Editing a nanobody against the thioredoxin-like protein YdfQ

The target's only histidine sat on a helix within the binding site, near acidic loops and an exposed strand. That target was the thioredoxin-like protein YdfQ from Fusobacteriaceae, or possibly one domain of it, and the binder was a nanobody of 120 residues.

Target sequence: MELKEVKKGKFSFVYISRDDCSVCHVLLPKLKKLSERYPKADFIGIDLEVVPQAAGEFSVFSIPALIVYSEGKELYRGARFFNMGELEGKLDRYYSAIFD

Starting nanobody: DVQLVESGGGLVQAGGSLGLSCAASGTIGEVYKMGWYRQAPGKQREMVATSSSRGRINYADSAKGRFTISRDNAKNTVYLQMNSLKPEDTAVYYCNYDEPSSGGVIRFYWGQGTQVTVSS

The predicted pose of the binder on its target:
């Protein structure tokens, strides 16, 4: 799957991290669990140690990063520190608008 | 699709030992990461140990020195040996597999979990 194709899904969480990032390990299970509230969403990871060019492709300057796409459009972007309540509220609205 | 089957959970007395295993089906070639997470009642799921294909092993501070992760790549199986168990280790333990794809895109899978209960 090419990196640009990651953006084209109907509703996709793109989690950008590195394996040597301790904060990334703590945040991953929280975001994955959150994503499971949205059964038609995809949750996709990218490891910058394996795919360093992804930083440029997604314009990511800090990790961990979460970007939410729908059909090529960026709906949300967060990095390092996340307001989970704000994120949940936005995701509920986006998901309902796309699938209702 | 990837299916993960955990086994080895159970009831054990404090100070005891328990070995967990998890077999992944449908996995071939490089595996980016396999590991173990756990979730105690009323708590968030946390990483316990991970083993990446690049040779990196990560342990949570609570697991260091007591738990050992290992892999059998021929069987696509990951193991967690847990020694010196404490009541605080009581949780559902989930196997995790990071499914690789071309271009380095990763999907994350979690098993159904196996209960570990450590009595005082």
């Amino acid at each position: 799957m090419e990196l640009k194709e990651v953006k084209k899904g109907k509703f996709s969480f793109v989690y950008i991290s590195r394996d040597d990032c301790s904060v990334c390990h703590v945040l991953l299970p929280k975001l994955k669990k959150l994503s499971e509230r949205y059964p038609k969403a995809d949750f996709i990871g990218i490891d910058l140690e394996v795919v360093p060019q992804a930083a440029g492709e997604f314009s990511v300057f800090s990790i961990p990063a979460l970007i939410v796409y729908s059909e090529g459009k960026e709906l949300y972007r967060g990095a390092r520190f996340f307001n989970m309540g704000e994120l949940e509220g936005k995701l509920d609205r986006y998901y309902s608008a796309i699938f209702d | 699709d990837v299916q993960l089957v955990e086994s080895g959970g159970g009831l054990v007395q404090a100070g005891g030992s328990l070995g967990l295993s998890c077999a992944a089906s449908g996995t071939i070639g490089e595996v980016y990461k396999m590991g173990w997470y756990r979730q105690a009642p009323g708590k968030q799921r946390e990483m316990v140990a991970t083993s990446s294909s690049r040779g990196r092993i990560n342990y949570a501070d609570s697991a260091k020195g007591r738990f050992t992760i290992s892999r059998d790549n021929a069987k696509n199986t990951v193991y967690l040996q847990m020694n010196s168990l404490k009541p605080e280790d009581t949780a559902v333990y989930y196997c995790n597999y990071d499914e690789p794809s071309s271009g380095g895109v990763i999907r994350f899978y979690w098993g159904q979990g196996t209960q570990v209960t450590v009595s005082s």

All structures and binding outcomes here came from computation, and none was measured. Residues are numbered sequentially along each chain, without an antibody numbering scheme.

At the start, the nanobody's first two binding loops, CDR1 and CDR2, reached the target's Asp19, Asp20, His25 and Val50. The third, CDR3, lay along the target strand from Asp42 to Gly45, while framework residues covered the target helix from His25 to Lys32. Each variant was built on and compared with the baseline, meaning the best design up to that point.

Variant 1. S102D put an aspartate in CDR3, where Ser102 had hydrogen-bonded to the backbone of the target's Met1, partly through its own backbone. The edit was predicted to be strongly deleterious, and no reliable binding pose emerged. A carboxylate cannot donate a hydrogen bond as a hydroxyl does, which may have mattered so close to the target's backbone.

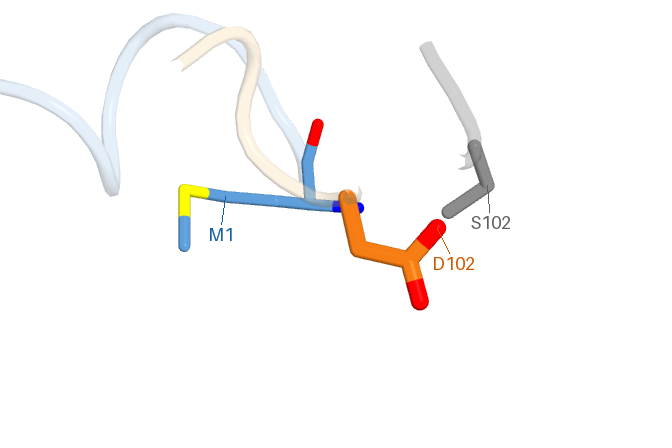
S102D laid onto the earlier pose, with the old side chain in gray, the new one in orange and the target's Met1 in blue. Throughout, dashed lines are the polar contacts of just the one model drawn; the discussion ignores those that don't recur across predictions.

Variant 2. S102F replaced the same serine, the partner of target Met1, with an aromatic ring. This variant scored far below the baseline and could not be placed with confidence. Since a charged and a hydrophobic replacement fared alike, the position may have favored serine's small size or its hydroxyl.

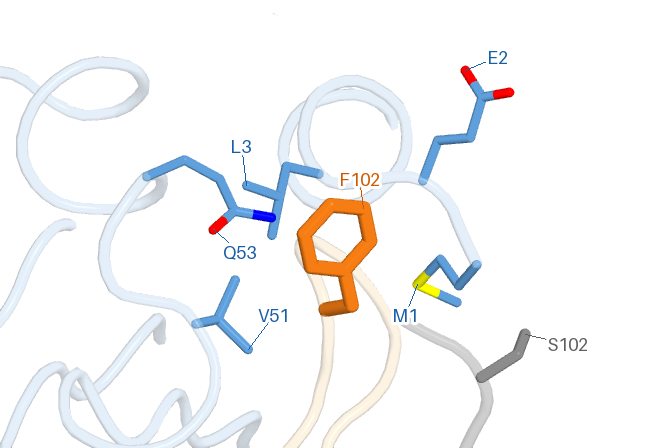
S102F laid onto the earlier pose, near target Met1, Glu2, Leu3 and Val51.

Variant 3. Y32W, R54Q and F108Y changed one residue in each binding loop. Tyr32 had rested against target Val50, Arg54 had grazed that same valine, and Phe108 had packed against target Leu28, Phe43 and Gly45. The combination ranked much lower. Its pose was uncertain, and the loss could not be assigned to any one edit.

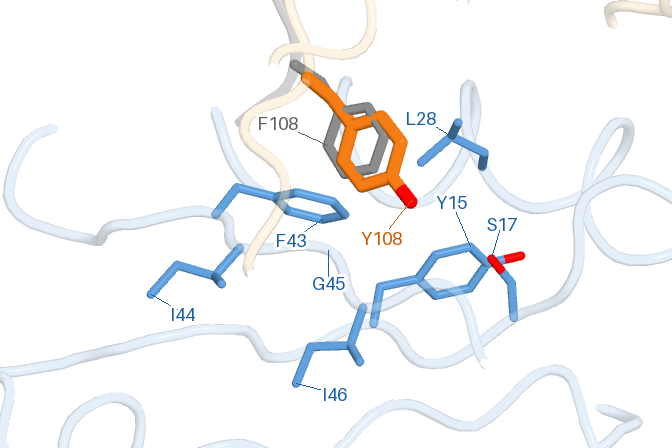
F108Y among target residues including Tyr15, Leu28, Phe43 and Gly45.

Variant 4. T50S and R54P in CDR2 came with V105I in CDR3. Thr50 and Arg54 had only brushed the target's His25 and Val50, respectively, whereas Val105 had sat against its Met1 and Ile44. Together the edits were expected to hurt badly, and they left no dependable pose. Proline restricts the backbone and could have distorted CDR2, but its effect was not isolated.

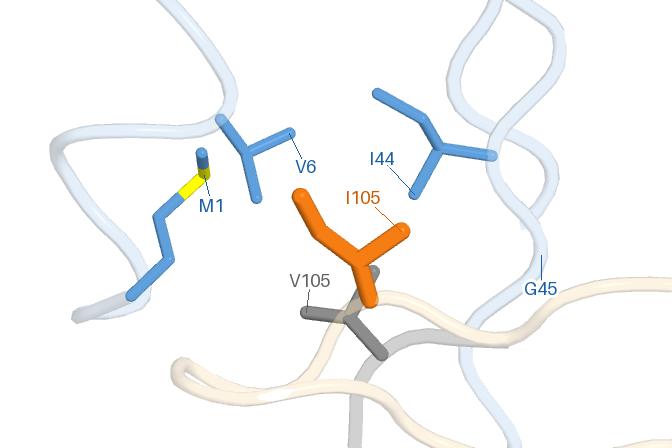
V105I beside target Met1, Val6, Ile44 and Gly45.

Variant 5. N58H exchanged an amide for an imidazole ring in CDR2, where Asn58 had formed a hydrogen bond with target His25. The variant scored far below the baseline, with no convincing placement on the target. Histidine can also form hydrogen bonds, so the larger ring may simply have fitted poorly among the neighbors it had in this design.

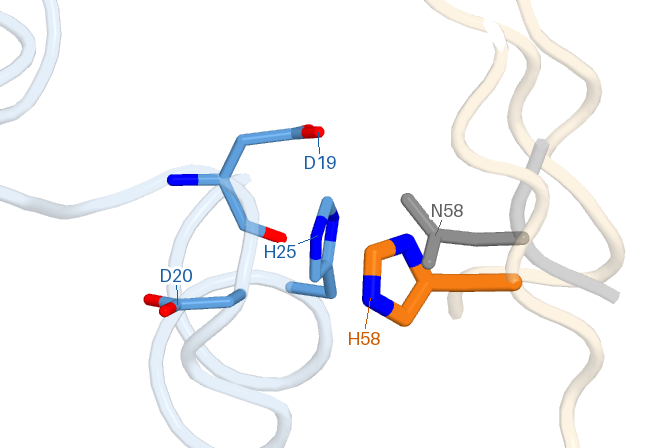
N58H with target Asp19, Asp20 and His25.

Variant 6. I106V shortened a CDR3 side chain by one carbon. Ile106 had lain over target Gly45 and shared a backbone hydrogen bond with it. The edit was predicted to be very harmful, and the pose became uncertain. Glycine has no side chain and leaves room above a strand, so isoleucine may have filled a space that valine could not.

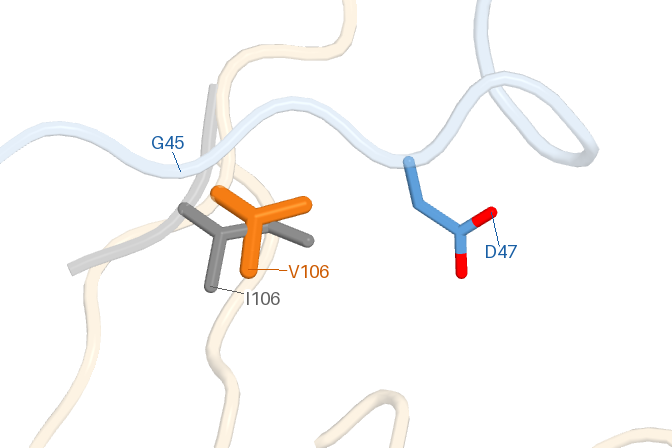
I106V next to target Gly45 and Asp47.

Variant 7. R56Y replaced a CDR2 arginine that had contacted the target's Asp19 and Asp20 and formed a salt bridge with the former. It ranked far lower than the baseline and gave no trustworthy complex. A flexible, positively charged side chain probably suited this acidic loop better than a neutral ring did.

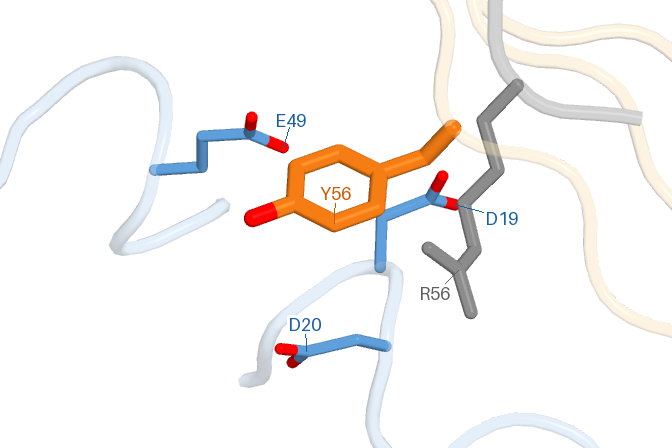
R56Y near target Asp19, Asp20 and Glu49.

Variant 8. R107M put methionine in CDR3, where Arg107 had made a salt bridge with target Asp42. The change was predicted to be highly deleterious, and no pose could be assigned confidently. Methionine keeps much of arginine's length and flexibility, which pointed to the missing charged group as the likely cause.

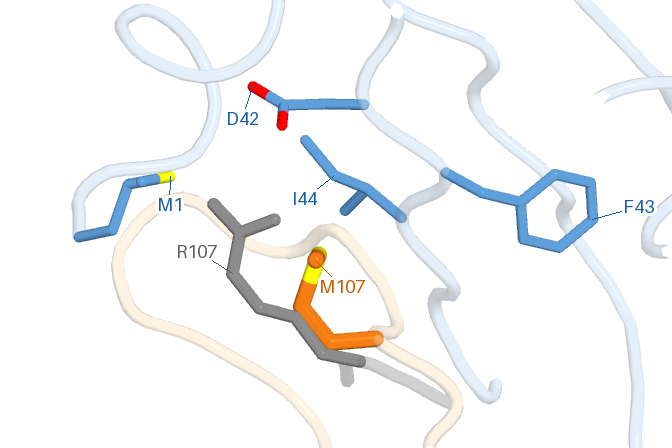
R107M laid onto the earlier pose, with target Met1, Asp42, Phe43 and Ile44.

Variant 9. K33R, N58H and F108Y were made together. Lys33 in CDR1 had paired with target Asp19, Asn58 had bonded to target His25, and Phe108 had lain against target Leu28, Phe43 and Gly45. The set was predicted to be beneficial, and all three edits entered the baseline. Arg33 kept the salt bridge and also reached His25. His58 touched both Asp19 and His25, hydrogen-bonding to the backbone of the first and to the second, while Tyr108 kept the phenylalanine's contacts. Elsewhere, the nanobody's Tyr32 moved from target Val50 to Asp47, and its Arg56 lost the salt bridge to Asp19. Fuller coverage of Asp19 and His25 may explain the gain, though no single edit could be credited. N58H alone had ranked far lower, so its effect appeared to depend on the accompanying edits.

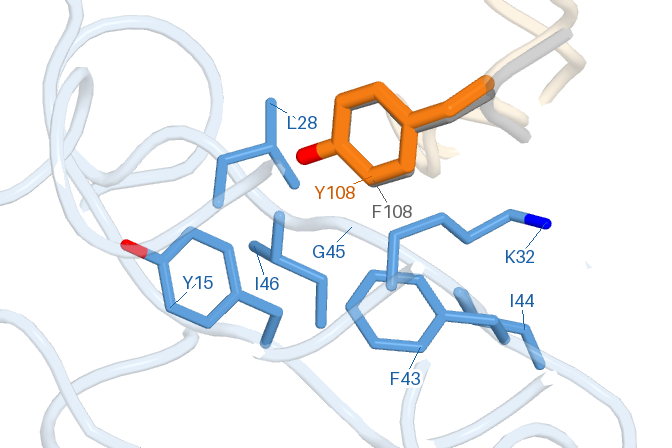
F108Y with target residues including Leu28, Lys32, Phe43 and Gly45.

Variant 10. S102G, G104L and Y108K all fell in CDR3. Ser102 had bonded to target Met1, Gly104 had lightly touched target Gly45 and Val51, and Tyr108 had covered target Leu28, Phe43 and Gly45. The variant scored far below the baseline and lacked a reliable pose. Placing lysine on a hydrophobic patch was one plausible cause, and altered loop flexibility from adding one glycine and removing another was a second.

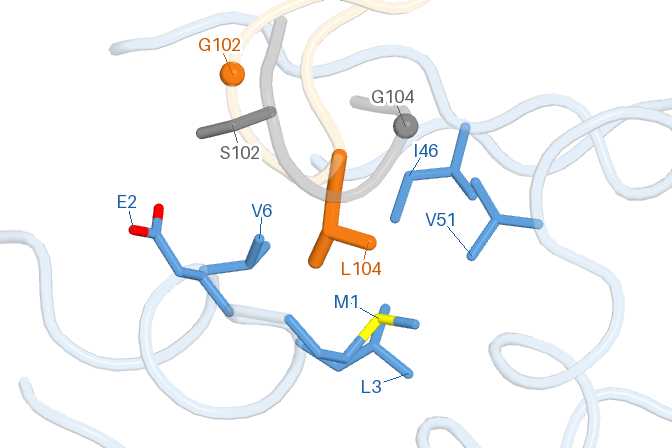
G104L and S102G near target Met1, Leu3, Ile46 and Val51.

Variant 11. E30R reversed the charge of a CDR1 residue that had no lasting contact with the target. The edit was expected to help and was carried forward. Arg30 made no stable contact either, so the contacts did not explain the gain. A longer-range attraction to the acidic parts of the site was one possibility.

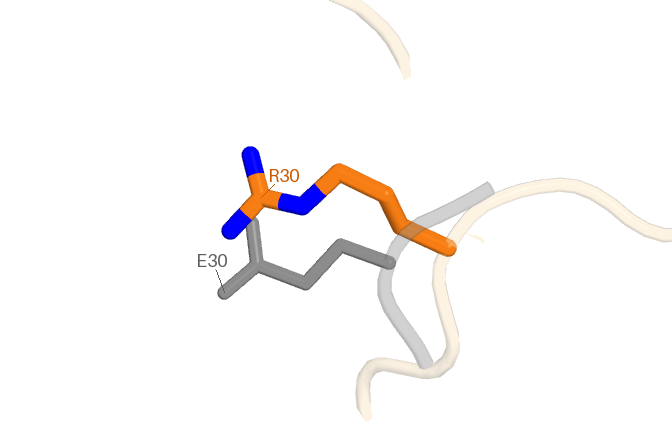
E30R, with no target residue close enough to be drawn.

Variant 12. R33D reversed another CDR1 charge, at the arginine that had paired with target Asp19 and leaned on His25. It was predicted to be severely harmful, and the nanobody had no well-defined placement. Lysine and arginine had both formed the salt bridge, whereas aspartate would probably have repelled Asp19.

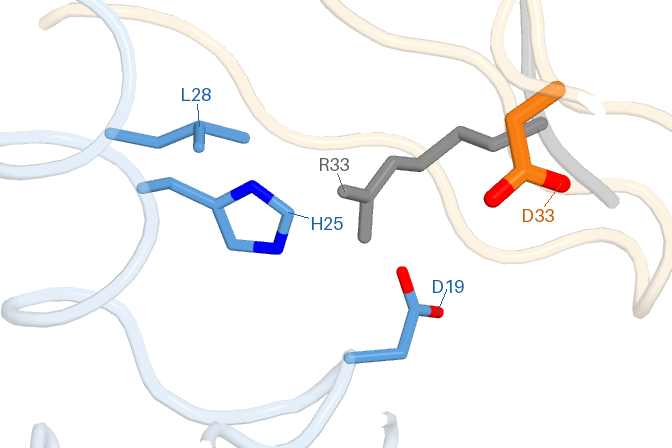
R33D with target Asp19, His25 and Leu28.

Variant 13. G103P put proline in place of a CDR3 glycine that had just skimmed target Met1 and Val51. The variant ranked lower and was not kept. Pro103 made only marginal contact with target Val50 and Val51, but its neighbors rearranged. Gly104 gained a backbone hydrogen bond with target Asp47, Val105 shifted from target Ile44 to Ile46, and Arg107 lost its salt bridge to target Asp42. The stiffer loop seemed to have shifted along the strand, giving up more than it gained.

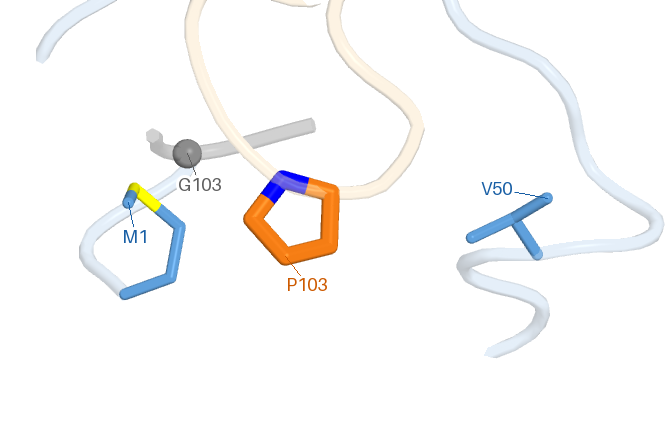
G103P near target Met1 and Val50, with the old binder laid onto the new pose.

Variant 14. P100L replaced a CDR3 proline that had made no consistent contact with the target. It scored above the baseline and was retained. Leu100 packed against target Val50, and Arg54 in CDR2 gained contact with target Glu49. The longer hydrophobic side chain probably reached a surface that proline could not, although a freer backbone may also have contributed.

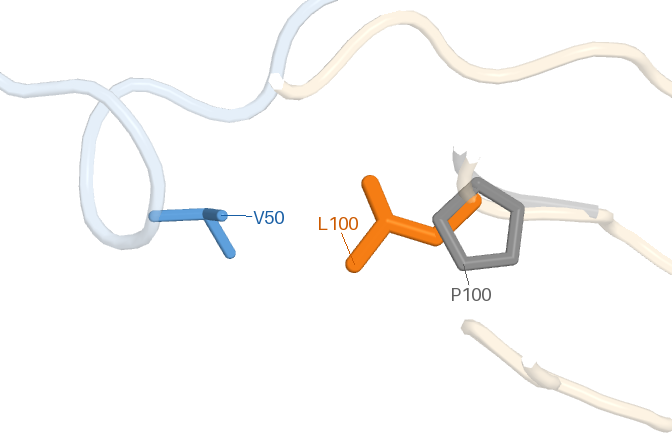
P100L beside target Val50.

Variant 15. R54L, S102L and R107P were combined. Arg54 had lain against target Glu49 in a salt bridge, Ser102 by now had no persistent target contact, and Arg107 had paired with target Asp42. The edits were expected to hurt greatly, and no credible pose was found. Losing two salt bridges was a likely cost, as was putting proline in the stretch that followed the target strand, but these effects could not be separated.

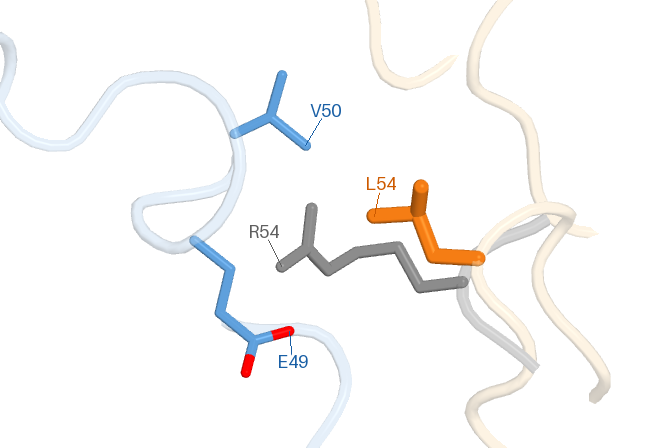
R54L next to target Glu49 and Val50.

Variant 16. I106H placed a polar ring where Ile106 had packed over target Gly45 and Ile46 and bonded to Gly45 backbone to backbone. The variant ranked much lower, with its pose unresolved. Taken with the valine result, this suggested that the position needed both the hydrophobicity and the shape of isoleucine.

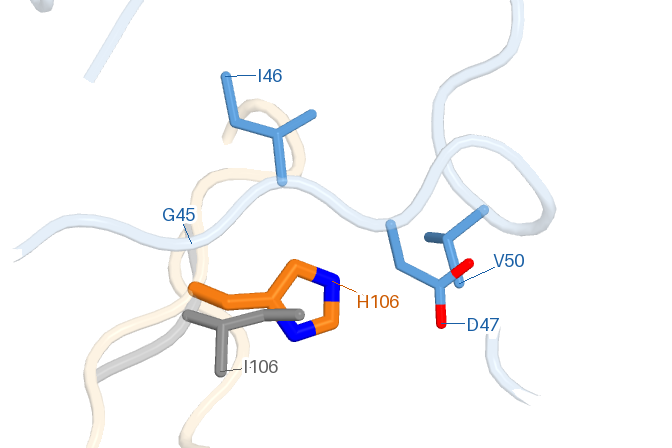
I106H with target Gly45, Ile46, Asp47 and Val50.

Variant 17. R107G removed the side chain that had formed the salt bridge with target Asp42. It was predicted to be strongly deleterious. Gly107 held no steady contact, and the nanobody's Arg33, Ile106 and Trp110 lost their packing against target His25, Ile46 and Leu28, respectively. New contacts did not compensate: Tyr32 touched target Val50, Arg56 touched target Asp19, and Arg33 formed a salt bridge with target Asp47. As with methionine, the result suggested that the pairing with Asp42 helped hold the wider interface in place.

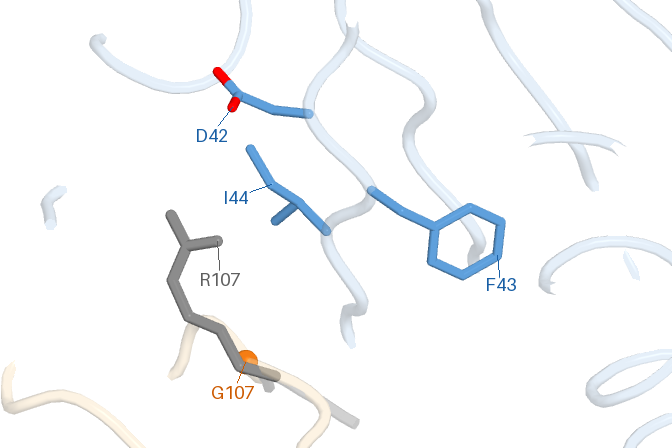
R107G beside target Asp42, Phe43 and Ile44.

Variant 18. Y32R, R33Y and R56I altered CDR1 and CDR2. Tyr32 had packed against and hydrogen-bonded to target Asp47, Arg33 had engaged target Asp19 and His25, and Arg56 had touched target Asp20 while pairing with Glu49. This variant scored far below the baseline and yielded no dependable complex. The new arginine may have been unable to stand in for the two that were removed, though no edit was tested alone.

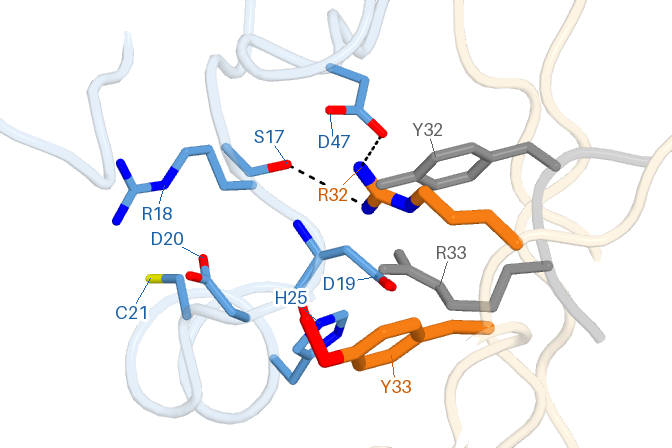
Y32R and R33Y among target residues including Asp19, Asp20, His25 and Asp47.

The best design overall was variant 14, which carried E30R, K33R, N58H, P100L and F108Y. It ranked far higher than the starting nanobody, and its interface was predicted with confidence.

Final nanobody: DVQLVESGGGLVQAGGSLGLSCAASGTIGRVYRMGWYRQAPGKQREMVATSSSRGRIHYADSAKGRFTISRDNAKNTVYLQMNSLKPEDTAVYYCNYDELSSGGVIRYYWGQGTQVTVSS

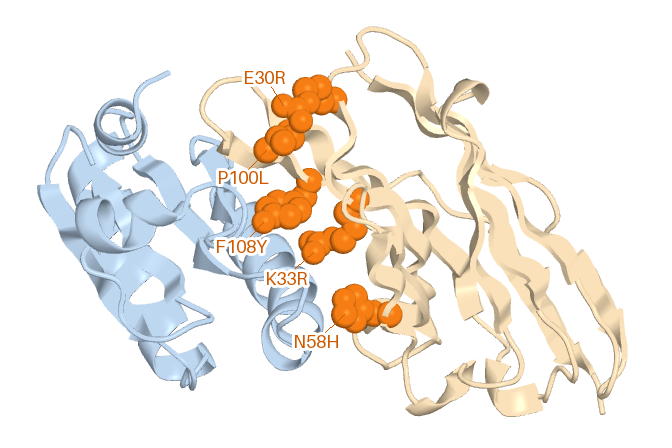
The whole final complex, with the target in pale blue, the nanobody in pale orange and the side chains that differ from the start as orange spheres.

Along the target's exposed strand, the predictions favored a closely fitted CDR3. Ile106 lay over target Gly45 with a backbone hydrogen bond, Arg107 paired with target Asp42, and an aromatic ring at nanobody position 108 covered target Leu28 and Phe43. Aliphatic side chains extended this surface, with Val105 on target Ile44 and Leu100 on target Val50.

Toward the acidic loops, the predictions favored positive charge and hydrogen-bond donors. Arg33 paired with target Asp19, Arg54 and Arg56 with target Glu49, and Tyr32 bonded to target Asp47. His58 spanned target Asp19 and His25, but was favored only in the company of Arg33 and Tyr108. Arg30 was predicted to help without a steady contact. The framework's Tyr37, Gln44, Met47 and Trp110 covered the target helix, and because they were never edited, their preferences remained unknown.

The predictions disfavored an acidic residue at nanobody position 33, the loss of arginine at 56 or 107, a shorter or polar side chain at 106, aspartate or phenylalanine in place of Ser102, and proline in place of Gly103.